# Mutating a nanobody against RidA

Target, the bacterial enamine deaminase RidA: MGDVRRELSNPPGVHPPQAHYSHVARAGQTLYISGQLAMDASGAVVGVGDARAQARQCYANLTAILAHYGGRLGHLVKTTTYITHWAYRPLVAAARDELFPAPPYPANTLVVVQGLAEPQFLVEIEGIAVLD

Starting nanobody, numbered sequentially along the chain: QVQLVETGGGLVQPGGSLRLSCAASGFDFEAFFMGWARQVPGKGLEWVSYIFSPTSIYYQSSVKGRFTISRDNAKSTVYLQMNSLKPEDTAVYYCARRRFFFFGFTADRGNGYWGQGTQVTVSS

The two are predicted to dock like this:
């Protein structure tokens, strides 16, 4: 195994970072991906009041990020899922069922938090991926 | 094509008021944070205020209590009511579709957009 290089980047095809952080830190074949909010590449807030739509957008952002590195959602090994209300749990689960229809599934943490970066965001999803 | 057109600038005495307007077109206006930034002589570009909804409104500390941002989604227009103007508020004011470092705006050739700006001059 060769030396591990550390690279911080903001792949195209997603909105720019919303603060002083990078979307991705790559170390070898491992990607550490910042929490994705329900914003599309143009900067539009997606799915106001709709946690399922927001979860889909979070995964669409993860998909676009992974594609930049030649990866796909199947390369996710861990997700952490933040929601702002218990009522959103089944809605996020429905979005995940669409995207991970068969095992094996990435590891996951789901937690209810008091709030995200803005009140209109109901879901945030961060991930760790291991590329082939 | 995304367009942002600012109006309402001008010359005003200290303590006066101005109302800026920004007419937006070419995008789904209500899906975006909209706001104002200003180019202050000698200080560079700084954010002023932005809004998504009545419960998501932010002001830079130097204007809080004096400036009021609002938007009319039916008219695709964002407003900045500027009261109690000071000479330090002299700047070119830009309407912006939000692309930012935390609580700021960045002009980004790909995903951000700025208007042409409107001059506000506060002087005796």
């Amino acid at each position: 195994m060769g030396d591990v290089r550390r690279e911080l980047s903001n792949p195209p095809g997603v909105h720019p970072p919303q603060a002083h952080y990078s979307h991705v830190a790559r170390a070898g074949q491992t990607l550490y991906i910042s929490g994705q909010l329900a914003m599309d590449a143009s900067g539009a807030v997606v799915g106001v009041g709709d946690a399922r739509a927001q979860a889909r957008q979070c995964y669409a952002n993860l998909t676009a990020i992974l594609a930049h590195y030649g990866g796909r959602l199947g390369h996710l090994v861990k997700t952490t899922t933040y929601i702002t209300h218990w009522a959103y749990r089944p809605l996020v689960a429905a979005a995940r069922d669409e995207l991970f229809p068969a095992p094996p599934y990435p590891a996951n943490t789901l937690v209810v938090v008091q709030g995200l970066a803005e009140p209109q965001f109901l879901v945030e999803i961060e991930g760790i991926a291991v590329l082939d | 094509q995304v367009q942002l057109v600012e109006t309402g600038g001008g010359l005003v005495q200290p303590g006066g008021s101005l109302r800026l307007s920004c007419a937006a077109s070419g995008f789904d206006f209500e899906a975006f944070f909209m706001g104002w930034a200003r180019q202050v002589p000698g200080k560079g570009l700084e954010w002023v205020s932005y809004i998504f909804s009545p419960t998501s409104i932010y002001y830079q500390s130097s204007v809080k209590g004096r400036f009021t941002i609002s938007r009319d989604n039916a008219k695709s227009t964002v407003y900045l009511q500027m009261n109690s103007l000071k000479p330090e508020d002299t700047a070119v004011y830009y309407c912006a579709r939000r692309r930012f470092f935390f609580f700021g705006f960045t002009a980004d050739r790909g995903n951000g957009y700025w208007g042409q700006g409107t001059q506000v001059t506060v002087s005796s």

All structures and binding outcomes described here were predicted by computation, and none was measured.

Round 1. The mutation A31N, in the nanobody's CDR1, was predicted to improve binding. Both alanine and asparagine made a backbone-to-backbone hydrogen bond with target V45, so the local contact did not explain the gain. Elsewhere, binder F101 began to pack against target A117, E118 and F121, while binder F33 lost its packing on target V45. The benefit may have come indirectly, through better seating of CDR3. This design became the parent.

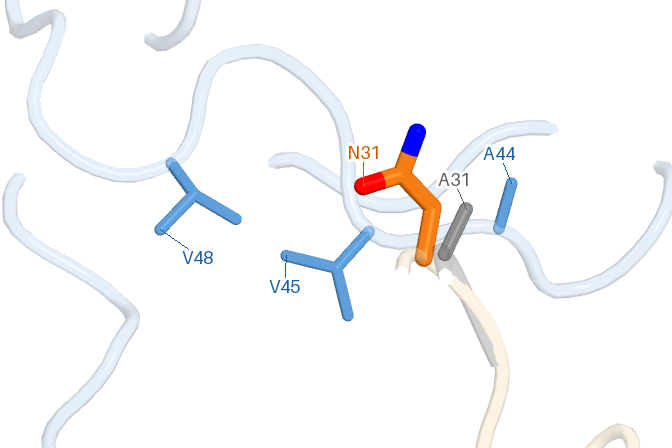
A31N beside target A44, V45 and V48, with the old side chain in gray, the new one in orange and target residues in blue. Throughout, dashed lines are the polar contacts of just the one model drawn; some don't hold up in repeat predictions, and the text doesn't count them.

Round 2. F52Y in CDR2 and F102S in CDR3 were together predicted to impair binding severely. In the parent, F52 lay against target V45, V48 and Q120, while F102 covered target Q18, A19 and A117 and shared a backbone hydrogen bond with that glutamine. The variant could not be placed reliably. A new hydroxyl may have suited the valines poorly, but the two mutations could not be judged separately, and both were dropped.

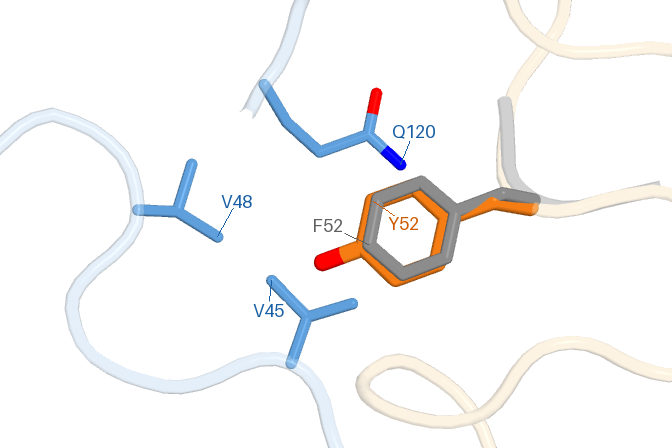
F52Y with target V45, V48 and Q120.

Round 3. Pairing F33W in CDR1 with F102I in CDR3 was predicted to destabilize the complex greatly. F33 had rested on target E118, and F102 on target Q18, A19 and A117. Tryptophan enlarged one ring, while isoleucine replaced the other with a side chain branched close to the backbone. Either could have disturbed the fit, but no trustworthy pose emerged to show how. The parent was kept.

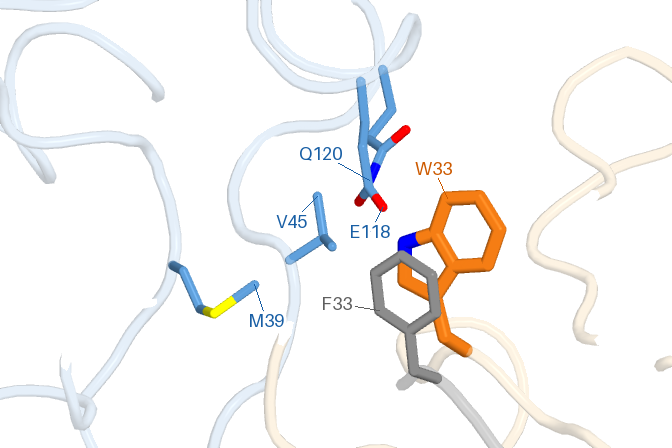
F33W among target M39, V45, E118 and Q120.

Round 4. Three CDR3 mutations, R99F, F100E and F102L, were predicted to impair binding sharply. The parent's R99 and F100 had both packed against target P16, and all three positions had engaged target Q18 through packing or backbone hydrogen bonds. The mutations removed a positive charge, added a negative one and redistributed the loop's hydrophobic bulk. With the variant's placement uncertain, the cause remained open, and none was retained.

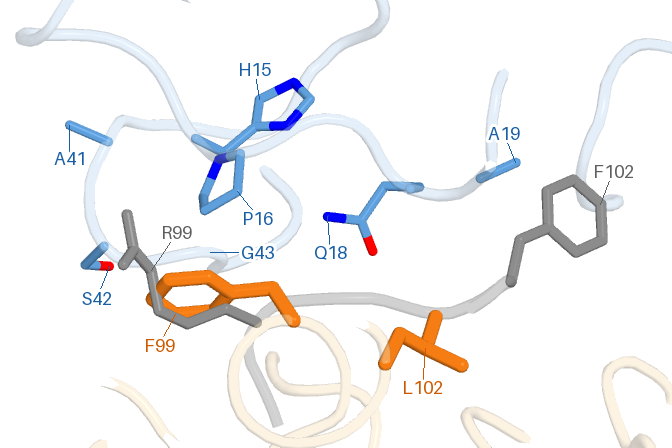
R99F and F102L near target H15, P16, Q18, A19 and A41 to G43.

Round 5. T55E in CDR2, combined with R99N in CDR3, was predicted to stabilize the complex. Binder position 55 only grazed target P119 before and after. N99 preserved arginine's packing on target P16 and its backbone hydrogen bond to target Q18, so neither required a long, charged side chain. Binder F100 and F103 actually lost some packing, leaving the gain unexplained by contacts. Both mutations entered the parent.

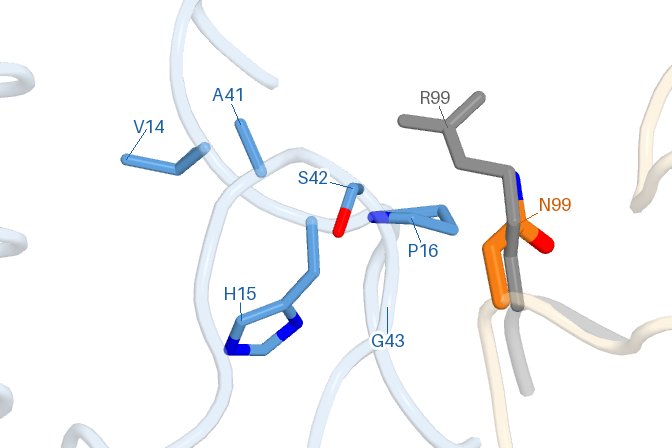
R99N with target V14 to P16 and A41 to G43.

Round 6. On its own, the CDR3 mutation F101H was predicted to impair binding. Phenylalanine had nestled among target Q18, L37, M39, A117, E118 and F121, with a backbone hydrogen bond to the glutamine. Histidine merely brushed target Q18. Its smaller, more polar ring was probably a poor match for this largely hydrophobic patch, and new packing between binder S56 and target P119 did not compensate. F101 stayed.

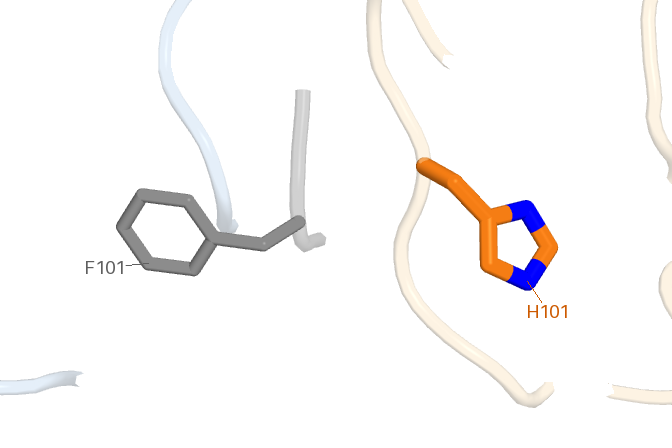
F101H, with the old binder laid onto the new pose and no target residue close enough to draw.

Round 7. R98H, also in CDR3, was predicted to destabilize the complex substantially. Arginine had only skimmed target G43, and histidine made no lasting contact. Farther along the loop, however, binder N99 and F101 lost their backbone hydrogen bonds to target Q18, and F101 stopped packing against it. This suggested that R98 helped shape CDR3, as a residue can do while hardly touching the target. The mutation was discarded.

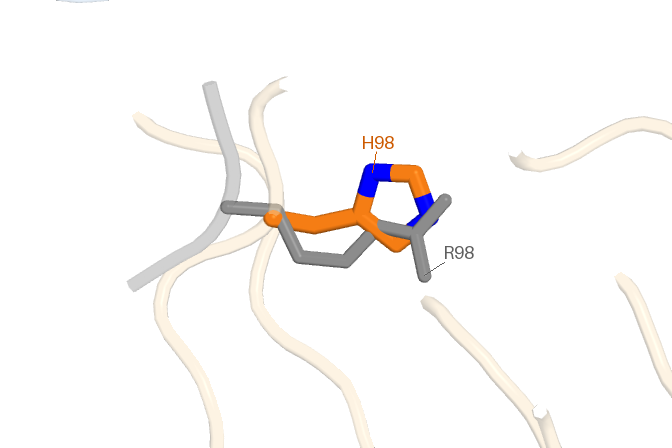
R98H, with no target residue near enough to be shown.

Round 8. F33Y in CDR1, together with F100G and F102G in CDR3, was predicted to improve binding. F33 had packed against target V45 and E118. Tyrosine kept the latter contact and added hydrogen bonds to target E118 and Q120, both natural partners for a hydroxyl. Binder position 100 touched the target only lightly with or without its ring. G102 exchanged packing on target Q18, A19 and H20 for a backbone hydrogen bond to Q18, and binder F103 settled onto target P17, Q18 and A19. The glycines may have given the loop room to rearrange, although no mutation could be credited alone. All three were carried forward.

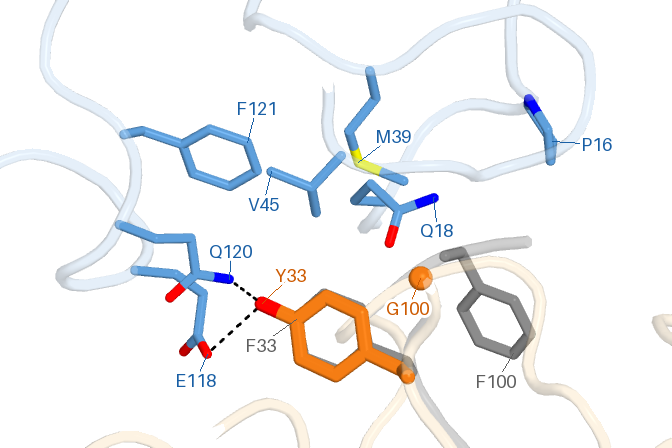
F33Y and F100G with target P16, Q18, M39, V45, E118, Q120 and F121.

Round 9. The combination of F52S in CDR2 with F101N and F103I in CDR3 was predicted to impair binding severely. It removed the rings that had covered target V45 and V48, the patch around target L37 and F121, and target P17 to H20, respectively. No dependable pose resulted. Losing so much nonpolar surface was a plausible cause, though each mutation's share was unknown. The parent stood.

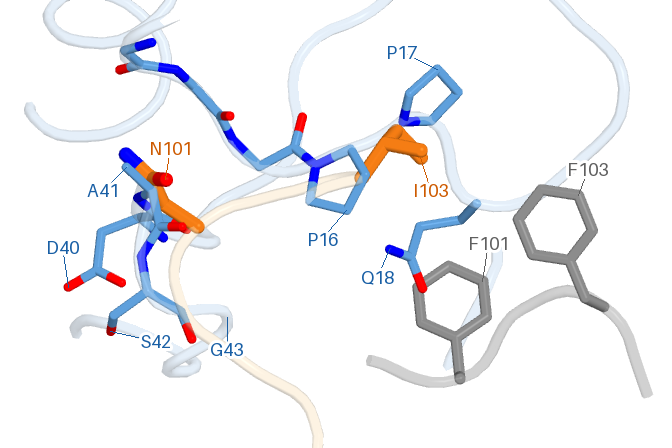
F101N and F103I, with the variant laid onto the earlier design's pose, near target G13 to Q18 and D40 to G43.

Round 10. The single CDR3 mutation F101S was predicted to destabilize the complex greatly. Serine kept the backbone hydrogen bond to target Q18, still packed on target E118 and even hydrogen-bonded to it. It could not reproduce the ring's packing against target Q18, L37, M39, A117 and F121. As in round 6, hydrophobic burial seemed to be what counted here, and an extra polar bond was no substitute. Phenylalanine was retained.

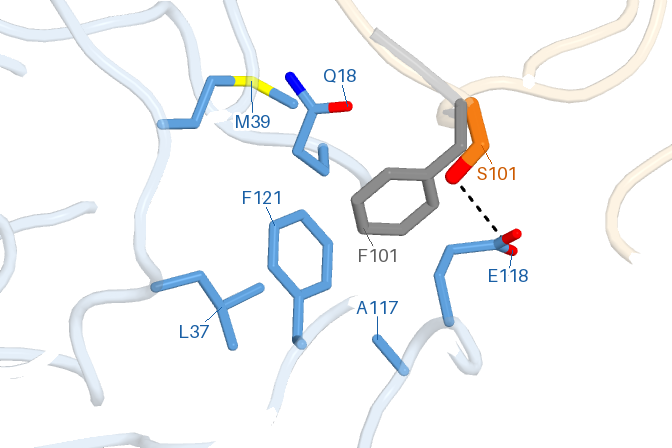
F101S among target Q18, L37, M39, A117, E118 and F121.

Round 11. F32M in CDR1, with R97K and F103S in CDR3, was predicted to impair binding. Methionine held on to target G43 and A44 but lost target S42, and lysine gave up arginine's faint contact with that same serine. S103 only grazed target Q18, where phenylalanine had covered target P17 to H20. Thinner packing at either site could have accounted for the decline, and the set was rejected.

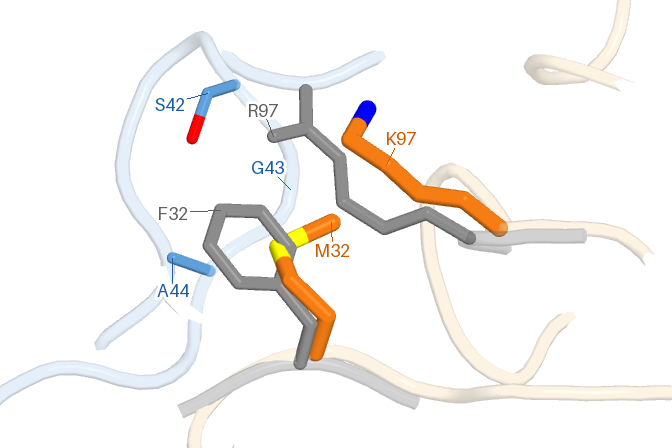
F32M and R97K beside target S42, G43 and A44.

Round 12. Introducing G102T into CDR3 was predicted to destabilize the complex. Threonine packed against target Q18 but lacked glycine's backbone hydrogen bond to it, and binder F103 lost its own packing on that residue. Threonine allows fewer backbone conformations than glycine, so it may have kept the loop from lying in its preferred position. The parent kept G102.

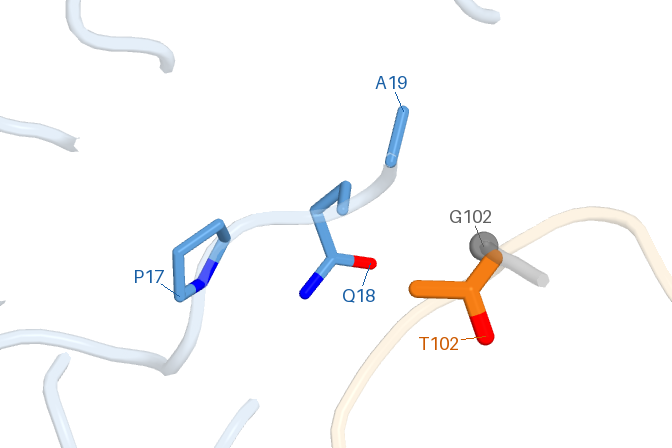
G102T next to target P17, Q18 and A19.

Round 13. N31F, F52L and F103W, one in each CDR, were predicted to impair binding heavily. In the parent, N31 had bonded to the backbone of target V45, F52 had covered target V45, V48 and Q120, and F103 had lain along target P17 to H20. The variant found no convincing placement. All the replacements were hydrophobic, which hinted that shape mattered too, but no single culprit could be identified. None was adopted.

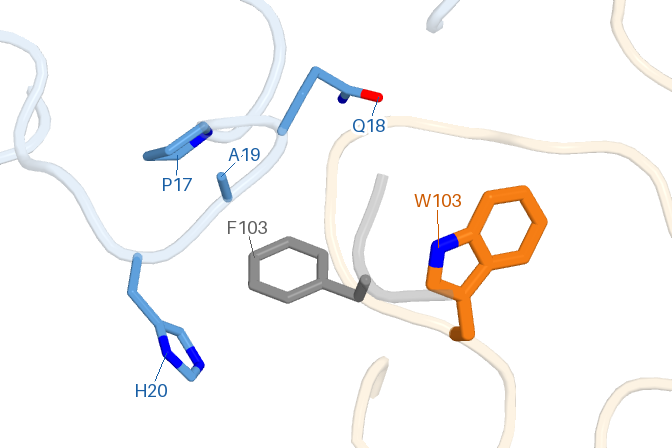
F103W, with the variant laid onto the earlier design's pose, beside target P17 to H20.

Round 14. With D108S in CDR3, predicted binding was essentially unchanged. Neither aspartate nor serine made a persistent contact with the target, so the charge was apparently dispensable. Binder F103 gained a backbone-to-backbone hydrogen bond with target Q18, but this brought no evident advantage, and the parent was not replaced.

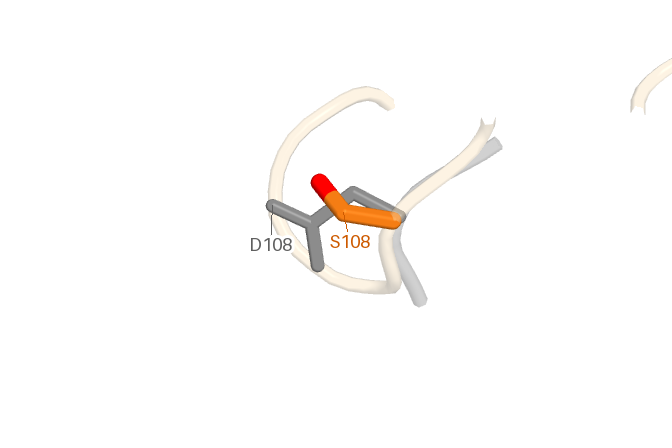
D108S, with no target residue within drawing distance.

Round 15. N31V in CDR1, Y58R in CDR2 and F103M in CDR3 left the predicted stability of the complex about the same. Valine preserved the backbone bond with target V45 and added packing on target A44. Arginine replaced tyrosine's hydrogen bond and packing at target E118 with a salt bridge. Methionine lost target P17 but still covered target Q18, A19 and H20, and bonded to the glutamine's backbone. These looked like workable substitutes, although gains and losses could have cancelled. The parent remained.

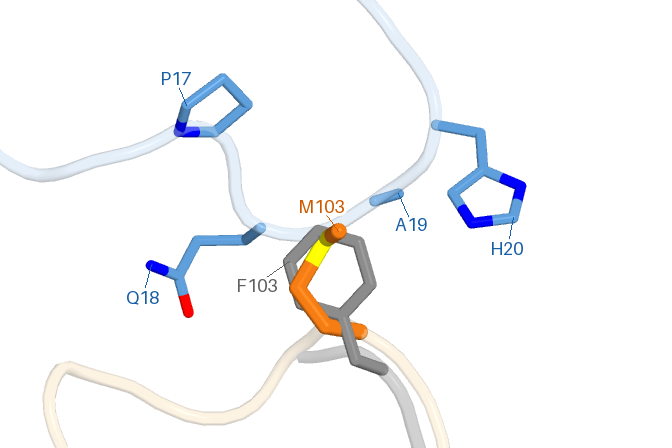
F103M alongside target P17, Q18, A19 and H20.

Round 16. The CDR3 pair G104D and T106K was predicted to make little difference to binding. Neither original residue had a steady target contact. Afterwards, D104 just reached target H20, while K106 stayed clear. Binder F103 lost packing on target P17, Q18 and A19 without a net penalty, suggesting some latitude in how that ring sat. The pair was not carried forward.

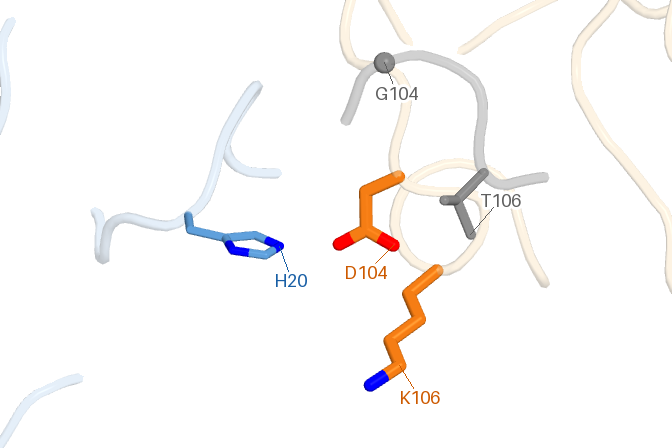
G104D and T106K near target H20, with the old binder laid onto the new pose.

Round 17. Together, Y33H in CDR1 and F101N in CDR3 were predicted to destabilize the complex severely. Y33 had hydrogen-bonded to target E118 and Q120, and F101 had occupied the patch around target L37, M39 and F121. The variant could not be positioned with confidence. Another polar replacement for F101 fitted the pattern of rounds 6 and 10, though the shorter histidine may also have contributed. Both were set aside.

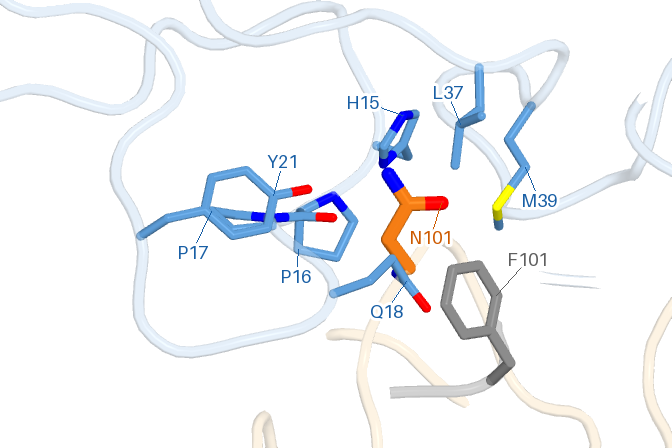
F101N, with the variant laid onto the earlier design's pose, near target H15 to Q18, Y21, L37 and M39.

Round 18. F32S in CDR1 was predicted to impair binding greatly. Phenylalanine had spread across target S42, G43 and A44, small residues that leave the backbone accessible to a flat ring, whereas serine scarcely reached the alanine. Binder Y33 and Y58 also lost their hydrogen bonds to target E118, and Y33 shifted its packing from there to target M39. F32 therefore seemed to help position other parts of the interface, and it was kept.

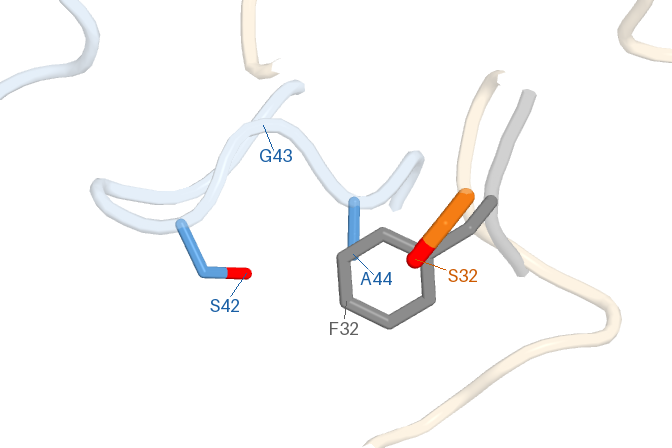
F32S beside target S42, G43 and A44.

The best design overall was the parent formed in round 8, carrying A31N, F33Y, T55E, R99N, F100G and F102G. It was predicted to bind far better than the starting nanobody, and its interface was modelled with confidence.

Final sequence: QVQLVETGGGLVQPGGSLRLSCAASGFDFENFYMGWARQVPGKGLEWVSYIFSPESIYYQSSVKGRFTISRDNAKSTVYLQMNSLKPEDTAVYYCARRNGFGFGFTADRGNGYWGQGTQVTVSS

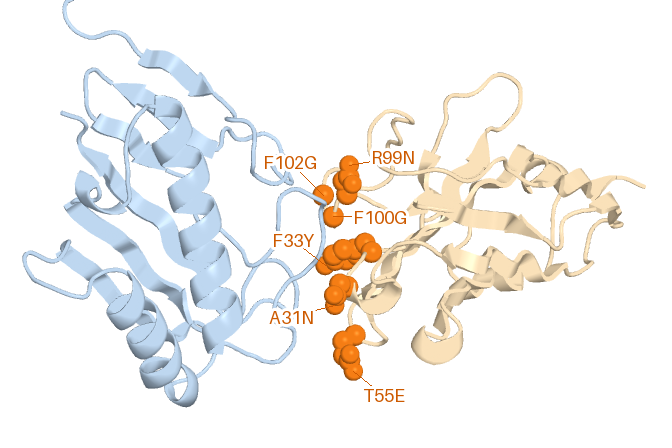
The whole final complex, with the target in pale blue, the binder in pale orange and side chains that differ from the start as orange spheres.

Against these RidA loops, the predictions most clearly favored phenylalanine at binder positions 101 and 32, the first in the patch around target L37, M39, A117 and F121, the second across target S42 to A44. Binder F52 covered target V45 and V48, and every design that replaced it fared badly, though always with other mutations present. Along target P17 to H20, binder position 103 appeared to suit phenylalanine or methionine.

Around this packing, the predictions favored hydrogen-bond donors facing target E118, supplied by binder Y33, S56 and Y58, with arginine a possible alternative at 58. They also favored backbone hydrogen bonds from binder position 31 to target V45, and from binder N99, F101 and G102 to target Q18, apparently supported by binder R98. Binder positions 104, 106 and 108 tolerated the changes tried. The predictions argued against polar replacements for binder F101 or F32, histidine in place of R98, and threonine in place of G102.